# Minibinder against a rosid WLM domain: replacement log

Target, a WLM domain-containing protein from rosids (possibly one domain of a longer chain): MFWKIKVLKRKPGEKEAKKISEKIAKQVQPIMPKHKWRFKLLSEFYSNNPAFLGLTVGAGIHVKLRLRRPNRDWDFYPFDQVLDPMLHELCHNAHGPHNASFYKLWDELRKVHFHSFR

Starting design, an 87-residue minibinder: MSELERVLRRMSLEDLRQLRDDLRNMIEELERRGEIGGKINIDIRAYGPGSNIEVYVYASLDYAEQKRMLRRLRELVREKEEEERRQ

A model of the two together, with the target as the first chain:
Amino acid sequence: MFWKIKVLKRKPGEKEAKKISEKIAKQVQPIMPKHKWRFKLLSEFYSNNPAFLGLTVGAGIHVKLRLRRPNRDWDFYPFDQVLDPMLHELCHNAHGPHNASFYKLWDELRKVHFHSFR
Amino acid sequence: MSELERVLRRMSLEDLRQLRDDLRNMIEELERRGEIGGKINIDIRAYGPGSNIEVYVYASLDYAEQKRMLRRLRELVREKEEEERRQ
């Protein structure tokens, strides 16, 4: 896997942000070779608008993940809450639109890669 | 107005600049690899306006659409920059 990882340097907890990002990349690595999926860049998403949860441009080549709660820079989300958006973006490599096949795959990946998070 | 356009108009200047730069970099990457026939996806996860319900806005752009979207993002960035100067 050829991930470059970039996290925010101007915020506290850079090491924790990088640790979480590396764990995400390692967790999803087993599914990448089966589908010829190659992510180049995983970076930390930040927006001062708490309504915006994530942003991805290009079939999983660059994925941005929000790692920490808005306005609480030291308060990181539980790992499963970061993993699920990552699994969502992986599904776009197989299914473009959010159709039934997309949600079926996303649910399948959830069952394989983590316990139900609710 | 498309759902993507509505979401773009809700973005801050910083968010728009990030999306513009990400799209430009991806277009350039595909051009460098000789893959201009490839699609670029934009997937935005957000809460709906005035809501705590998550929505996903998805667009899959061919090469012509990629260039149009980049032009549109540049326009939105300029518009938002003007708004901030007037404040």

WLM domains are named for Wss1-like metalloproteases, and the target's H88, E89 and H92 belong to the HExxH motif typical of zinc metalloproteases. The site has three parts. One is an exposed strand, L53 to V57, with the loop before it (F45 to F52), where F52 offers a large greasy surface. The second is the G58 to K64 stretch, which ends in a positive charge. The third is the histidine cluster H88, H92 and H98, with E89 beside it.

In the starting design, binder strand 1 (N41 to A46) pairs with the target's strand through backbone hydrogen bonds. Binder helix 2 runs over S47, L55, V57 and K64. Binder helix 1 leans on F52, while D43, Y56 and Y58 face the histidines.

Everything said here about structure or binding comes from computer prediction, and nothing has been measured. Each mutant is built on the incumbent, the best design so far, and takes its place only if it is predicted to bind more tightly.

## 1. A46I

A46 sits on strand 1 of the binder, its small side chain against the target's F52. The replacement swaps it for a much larger greasy residue.

The mutant is predicted to bind more weakly, and the starting design remains the incumbent. The model does not settle on a reliable placement for I46, so its new contacts cannot be read. Isoleucine is nonpolar like alanine, so size or shape is a likelier culprit than polarity.

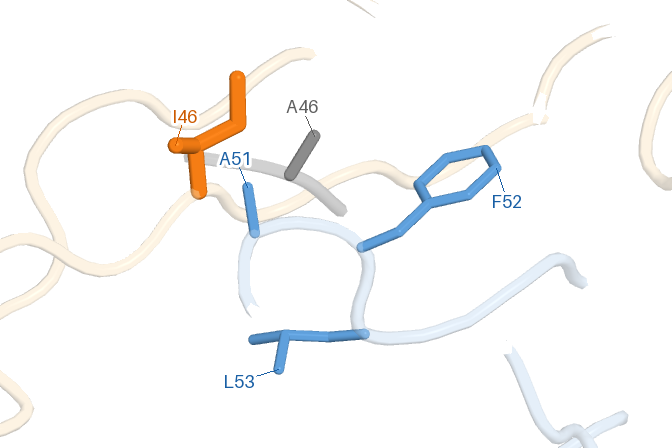
Close-up of A46I near target residues A51, F52 and L53, with the old side chain in gray, the new one in orange and the target in blue. The close-ups each come from a single predicted structure, whose polar contacts are dashed; the text goes by what most predictions agree on, which may be fewer bonds.

## 2. R45A, A46D, E54F

Three replacements come together. On strand 1, R45 shares backbone hydrogen bonds with the target's L53 and G54 and lies over L53 and P85, while A46 touches F52. In a loop, E54 rests against L53.

Predicted affinity falls, and the incumbent stays. No dependable interface emerges for the mutant. A charged aspartate facing greasy F52 is an unfavorable match and may contribute, but the trial cannot separate the three changes.

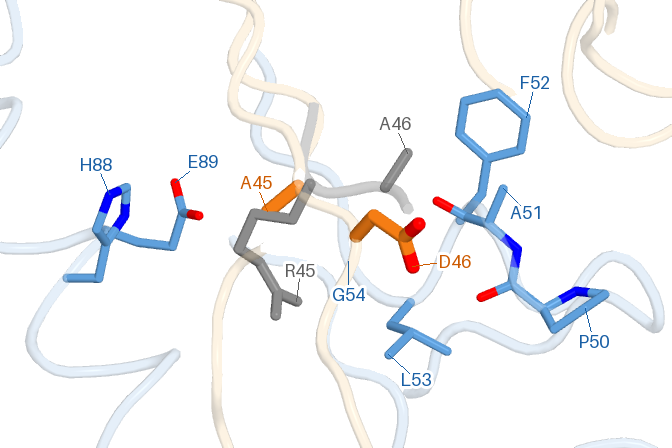
Close-up of R45A and A46D, with target residues P50, A51, F52, L53, G54, H88 and E89.

## 3. R45A

This mutant carries the alanine at 45 alone. The arginine it removes covers the target's L53 and P85, and its backbone bonds to L53 and G54.

The modelled interaction gets weaker, so the incumbent is unchanged. The pose is again too uncertain to list contacts. Because alanine still has a backbone to pair with, the loss probably lies in the missing side chain, which leaves L53 less covered.

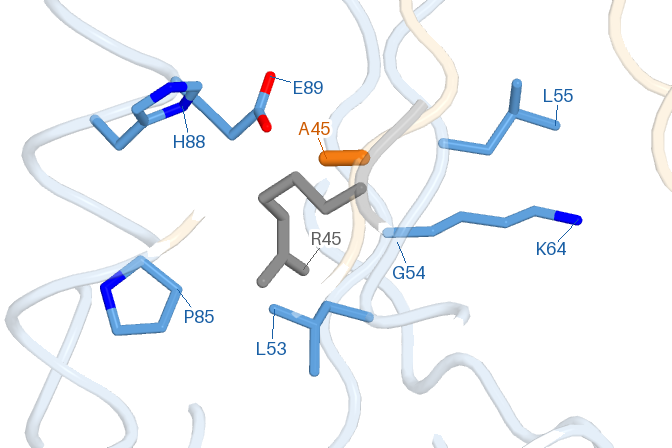
Close-up of R45A, with target residues L53, G54, L55, K64, P85, H88 and E89.

## 4. R10H, I42Q, R45N

R10, on helix 1, lies against the target's F52. I42, on strand 1, only grazes T56. R45 is the residue over L53 and P85.

This mutant, too, is predicted to bind more weakly than the incumbent, which stays. Its interface is not resolved with confidence. Asparagine is short and polar, a poor cover for L53, which may be part of the story; the shares of R10H and I42Q are unknown.

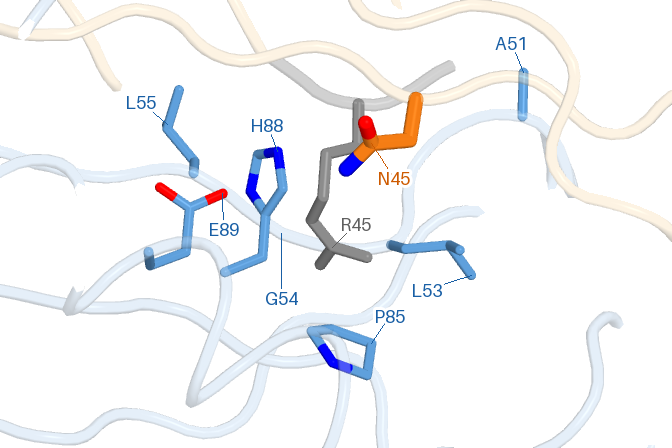
Close-up of R45N, with target residues A51, L53, G54, L55, P85, H88 and E89.

## 5. R33V, D43L

R33, on helix 2, sits near the target's K40, positive beside positive. D43, on strand 1, hydrogen-bonds to H88 and H92, lies against H92 and pairs with T56 through its backbone. Its negative charge is also close to that of E89.

Predicted affinity drops, and the incumbent holds its place. The mutant's contacts cannot be trusted. Leucine has no polar group to offer the histidines, a plausible reason for the loss, although R33V changes at the same time.

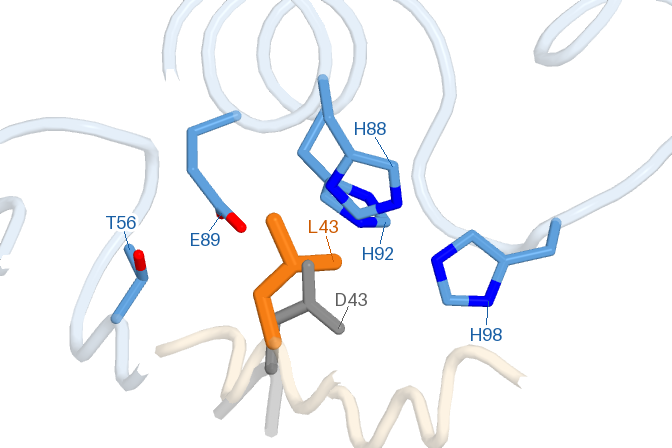
Close-up of D43L, laid onto the earlier design's pose, with target residues T56, H88, E89, H92 and H98.

## 6. L23P

L23 lies on helix 2 and makes only slight contact with the target's V57. Proline takes its place, the only change in this mutant.

The modelled interaction weakens, and the incumbent stays. There is no confident placement to inspect. So little contact is at stake that the damage is probably internal: proline disrupts helices, and helix 2 supplies much of the interface.

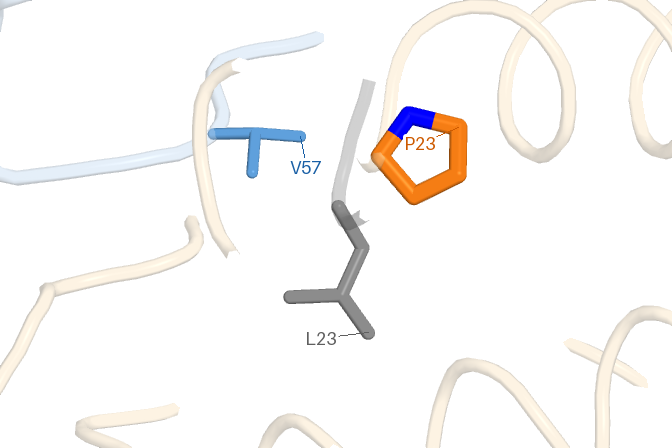
Close-up of L23P, laid onto the earlier design's pose, with target residue V57.

## 7. E14Y, I40Y, N41Q

E14, on helix 2, has no lasting contact with the target. I40, on strand 1, brushes V57 and G58. Its neighbor N41 shares a backbone hydrogen bond with G58.

The mutant is expected to bind less tightly, and the incumbent is kept. Its pose is unreliable. All three new side chains are larger than the old ones, so crowding is possible, but the contacts do not show which replacement matters.

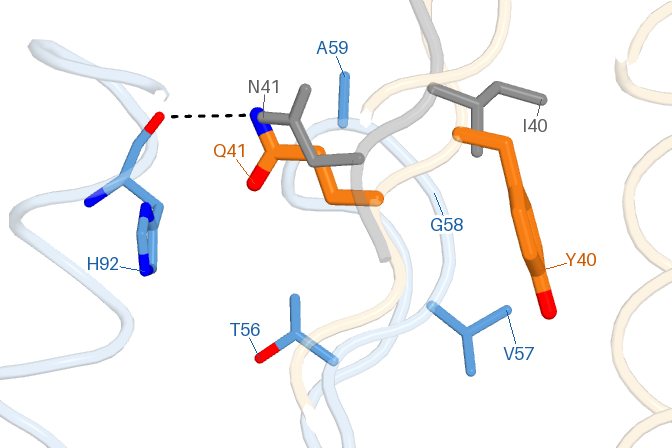
Close-up of N41Q and I40Y, with target residues T56, V57, G58, A59 and H92.

## 8. M11Y, D43S, Y47R

M11, in the loop after helix 1, lies on the target's F52. D43 hydrogen-bonds to H88 and H92. Y47, in the loop after strand 1, rests on A51 and L53 and shares a backbone hydrogen bond with A51.

Predicted affinity falls, leaving the incumbent as it was. No trustworthy set of contacts results. Serine can hydrogen-bond but lacks aspartate's negative charge, which may matter beside histidines; the other two replacements could equally be at fault.

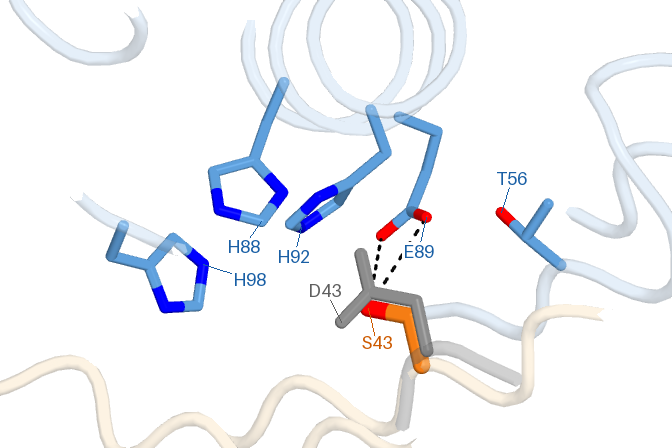
Close-up of D43S, with target residues T56, H88, E89, H92 and H98.

## 9. M26Q, R45K

M26, on helix 2, sits against the target's G58 and I61. R45 covers L53 and P85 from strand 1.

The modelled interaction stays about level, so the incumbent is not replaced. Q26 now touches V57 and G58, and its side chain hydrogen-bonds to the backbone of A59, but contact with I61 is gone. K45 keeps both backbone bonds and L53 while losing P85. These gains and losses may simply offset each other. Lysine is also long and positive, so it is a mild change from arginine.

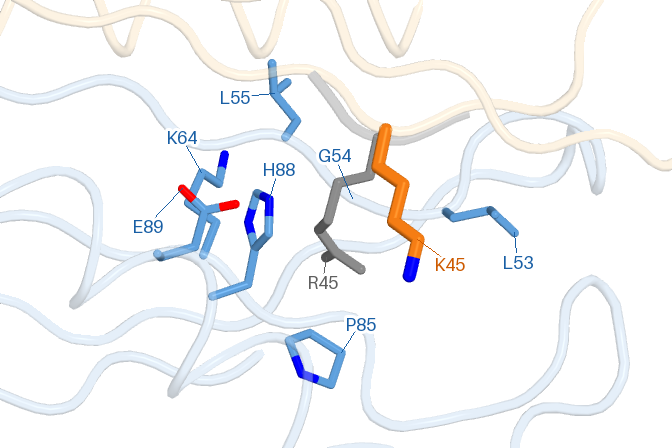
Close-up of R45K, with target residues L53, G54, L55, K64, P85, H88 and E89.

## 10. V7Y, R45T, E54L

V7, on helix 1, lies against the target's F52. R45 covers L53 and P85, and E54 also meets L53.

Predicted affinity barely moves, and the incumbent remains. Y7 and L54 both end up without lasting target contact. T45 keeps the backbone bonds to L53 and G54 and still covers L53, though not P85. Elsewhere, E29 loses its salt bridge with K40 and Y56 loses H98, while D15 gains contact with S47. Threonine has no charge, so a positive charge at 45 seems dispensable here.

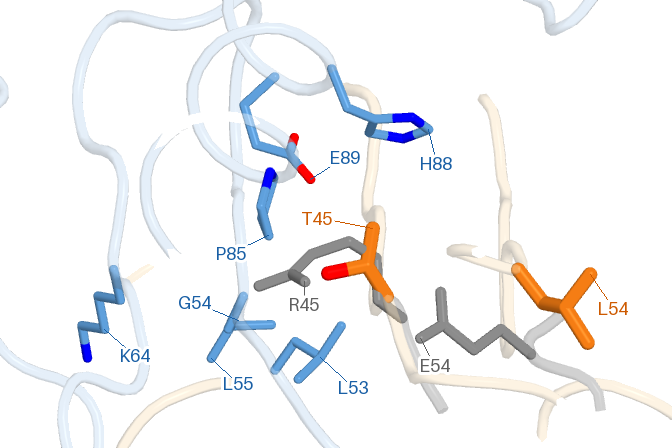
Close-up of R45T and E54L, with target residues L53, G54, L55, K64, P85, H88 and E89.

## 11. D22F

D22, on helix 2, lies against the target's V57 and forms a salt bridge with K64. Phenylalanine replaces it, with no other change.

The mutant is predicted to bind more weakly, and the incumbent stays. Its interface cannot be read reliably. Phenylalanine might suit V57, but it cannot answer the positive charge of K64, and that is the likeliest cost.

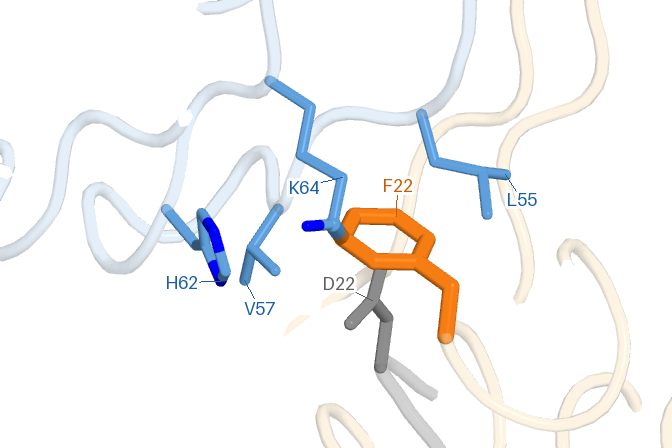
Close-up of D22F, with target residues L55, V57, H62 and K64.

## 12. Q18R, E54S, Y58Q

Q18, on helix 2, uses its side chain to hydrogen-bond to K64 and to the backbone of Y46. E54 touches L53 from its loop. Y58, on strand 2, lies against H92, G96, P97 and H98.

The modelled interaction gets weaker, and the incumbent is retained. The mutant has no well-defined pose. Arginine would bring a positive charge toward K64, and glutamine lacks the ring that Y58 lays on the histidines; either could hurt, and the trial does not say which does.

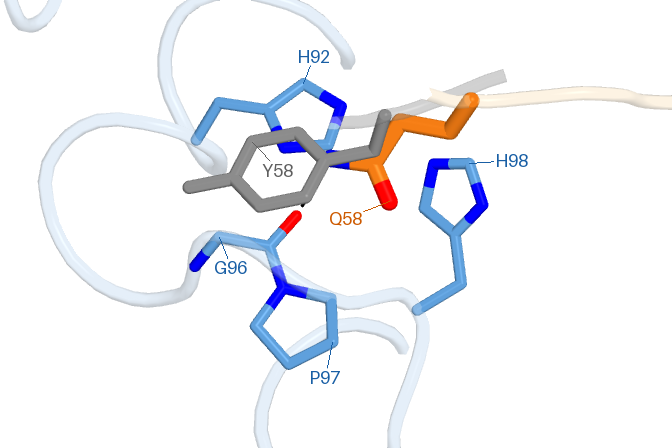
Close-up of Y58Q, with target residues H92, G96, P97 and H98.

## 13. A46V, A64S

A46 touches the target's F52 from strand 1. A64 sits on helix 3, with no lasting target contact.

Predicted affinity rises, and this mutant becomes the incumbent. V46 now reaches A51 as well as F52, and D22 adds contact with K64, although E29 loses its salt bridge with K40. S64 still has no steady contact. Valine's modest extra greasy surface is a reasonable explanation, but A64S was never tested apart from it.

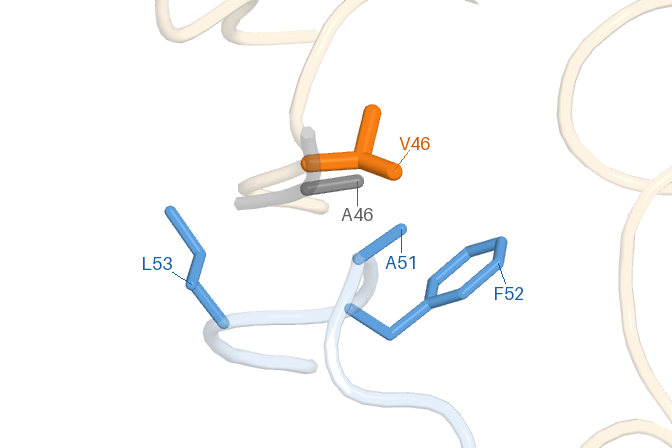
Close-up of A46V, with target residues A51, F52 and L53.

## 14. D15N, L30F, E54Y

D15, on helix 2, hydrogen-bonds to the target's S47. L30, further along the same helix, lies against A59. E54 rests on L53.

The predicted loss is large, and the incumbent from the previous trial stays. Nothing in the mutant's pose is dependable. Asparagine can still hydrogen-bond, so the two bulky aromatic residues are suspects, but the three effects cannot be told apart.

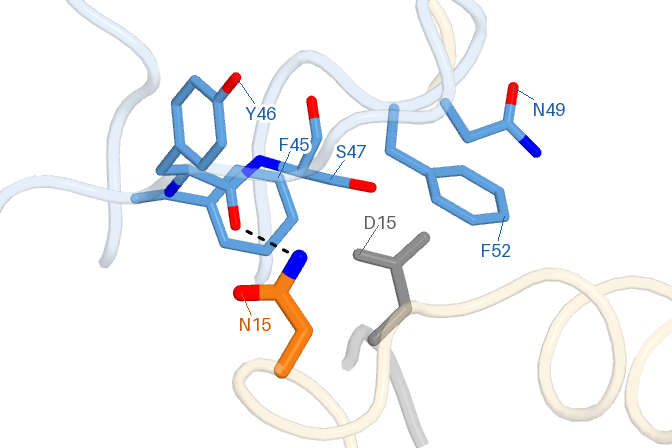
Close-up of D15N, with target residues F45, Y46, S47, N49 and F52.

## 15. E54P

E54, in the loop between the binder's two strands, lies against L53. Here proline replaces it alone.

The mutant is predicted to bind more tightly and becomes the new incumbent. P54 keeps the contact with L53. Elsewhere, M26 gains V57 and R45 loses P85. With only one replacement, the improvement belongs to E54P. Proline is nonpolar, like L53, and stiffens a loop, so either property may help.

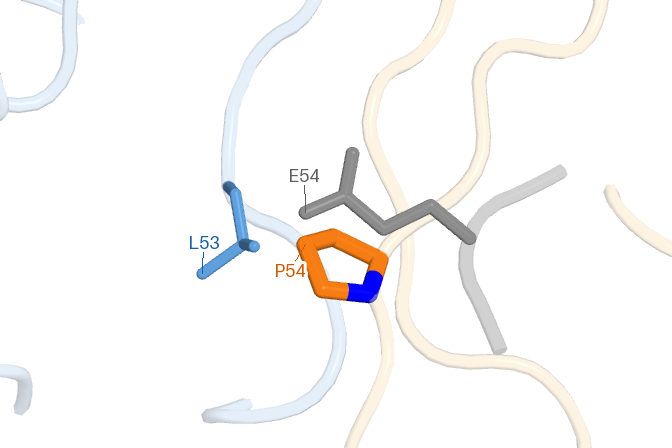
Close-up of E54P, with target residue L53.

## 16. M26Q, S60R

In the incumbent, M26 touches V57, G58 and I61 from helix 2. S60, on strand 2, has no steady target contact.

The modelled interaction gets stronger, and the incumbent changes again. Q26 keeps only V57, and R60 just reaches G96. Other gains are a hydrogen bond from S12 to N48 and the return of R45's contact with P85, while Y56 loses H98. The direct contacts of the replaced residues do not really explain the gain, and the pair is not separated.

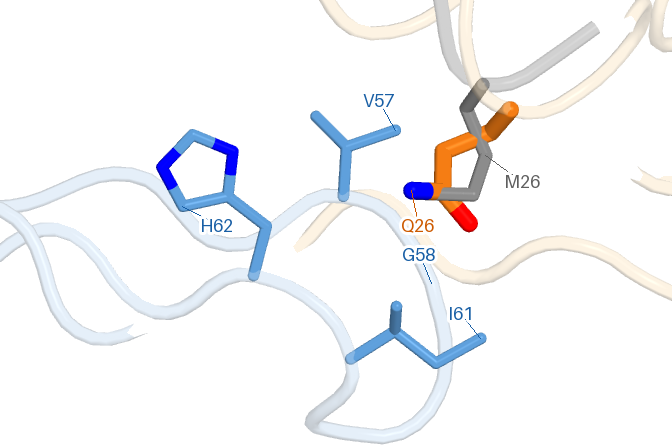
Close-up of M26Q, with target residues V57, G58, I61 and H62.

## 17. V46M

V46 lies against the target's A51 and F52. Methionine replaces it, the only change.

Predicted affinity is essentially unchanged, so the incumbent stays. M46 keeps F52 but gives up A51. Methionine is greasy and flexible, which probably lets it fit against F52 without adding anything over valine.

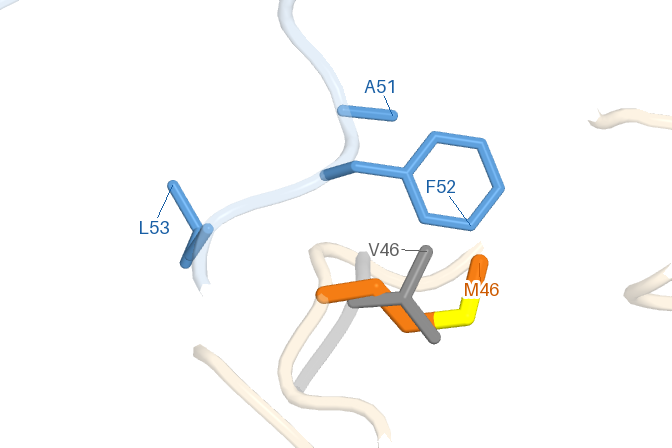
Close-up of V46M, with target residues A51, F52 and L53.

## 18. L8I, E35R, D43E

L8, on helix 1, and E35, in the loop after helix 2, both lack steady target contact. D43 hydrogen-bonds to H88 and H92, pairs with T56 through its backbone, and now lies against E89 despite the like charge.

The mutant is predicted to bind more tightly and becomes the incumbent. E43 keeps the backbone pairing and hydrogen-bonds to H98 as well as H88 and H92. It lies against H88, still near E89. Glutamate has the same charge on a longer side chain, which may explain the extra reach, though L8I and E35R could also contribute.

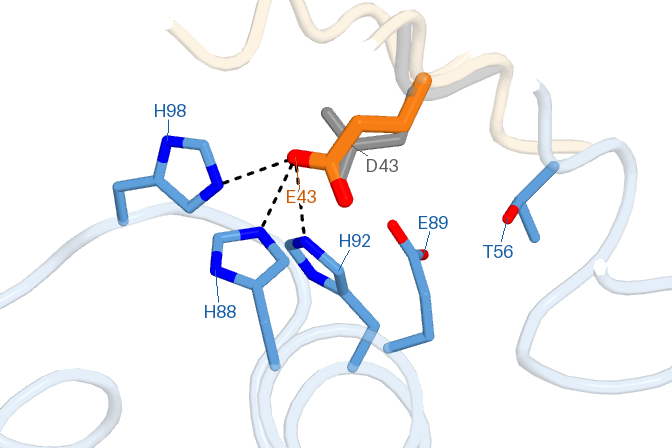
Close-up of D43E, with target residues T56, H88, E89, H92 and H98.

## The final design

The last incumbent is the best design overall, with a large predicted improvement over the start. It carries L8I, M26Q, E35R, D43E, A46V, E54P, S60R and A64S.

Final design: MSELERVIRRMSLEDLRQLRDDLRNQIEELERRGRIGGKINIEIRVYGPGSNIPVYVYARLDYSEQKRMLRRLRELVREKEEEERRQ

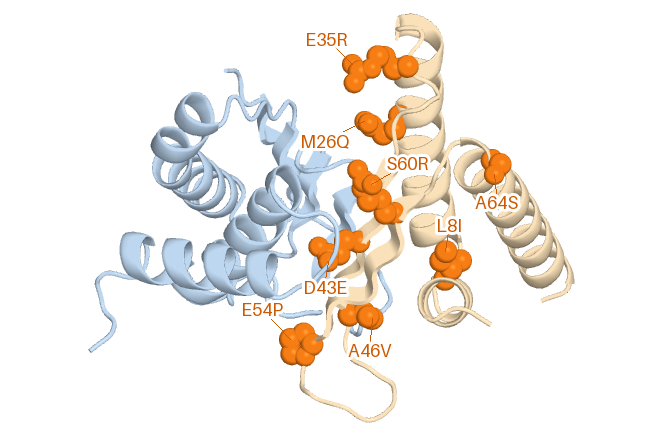
The whole final complex, with the target in pale blue, the binder in pale orange and the side chains that differ from the start as orange spheres.

## What this target wants from a binder

The predictions favor a binder strand paired with the target's L53 to G58 edge, with a helix beside it over L55, V57 and K64. Most of the lessons concern what each side chain adds to that frame.

Facing the histidines, position 43 favors a negative, hydrogen-bonding residue. Glutamate appears in a better mutant, while leucine and serine appear in weaker ones, always alongside other changes. Y58 lies on the same cluster, and its one replacement, by glutamine, came in a weaker group, so keeping the aromatic ring is the cautious choice.

Against F52, position 46 favors a greasy residue of moderate size. Valine comes with a gain and methionine matches it, but isoleucine alone is predicted to be worse than alanine, so shape matters as well as greasiness. Aspartate there is a poor bet, though it was tried only in company.

Over L53, position 45 needs a side chain that gives cover. Alanine alone weakens the prediction, and asparagine falls in a weaker group, while lysine and threonine sit in mutants that hold level. Charge therefore looks optional. At position 54, proline is a clear predicted gain on its own. Leucine is tolerated in a group, whereas phenylalanine, serine and tyrosine all occur in weaker ones.

Near K64, a negative charge at position 22 is favored over phenylalanine. Q18 also bonds to K64, and bringing a positive charge there is a risk, though not an isolated one. Position 26 accepts glutamine in place of methionine, with a level result in one pair and a gain in another.

Finally, helix 2 should stay intact: proline at position 23 weakens the prediction even though L23 hardly meets the target.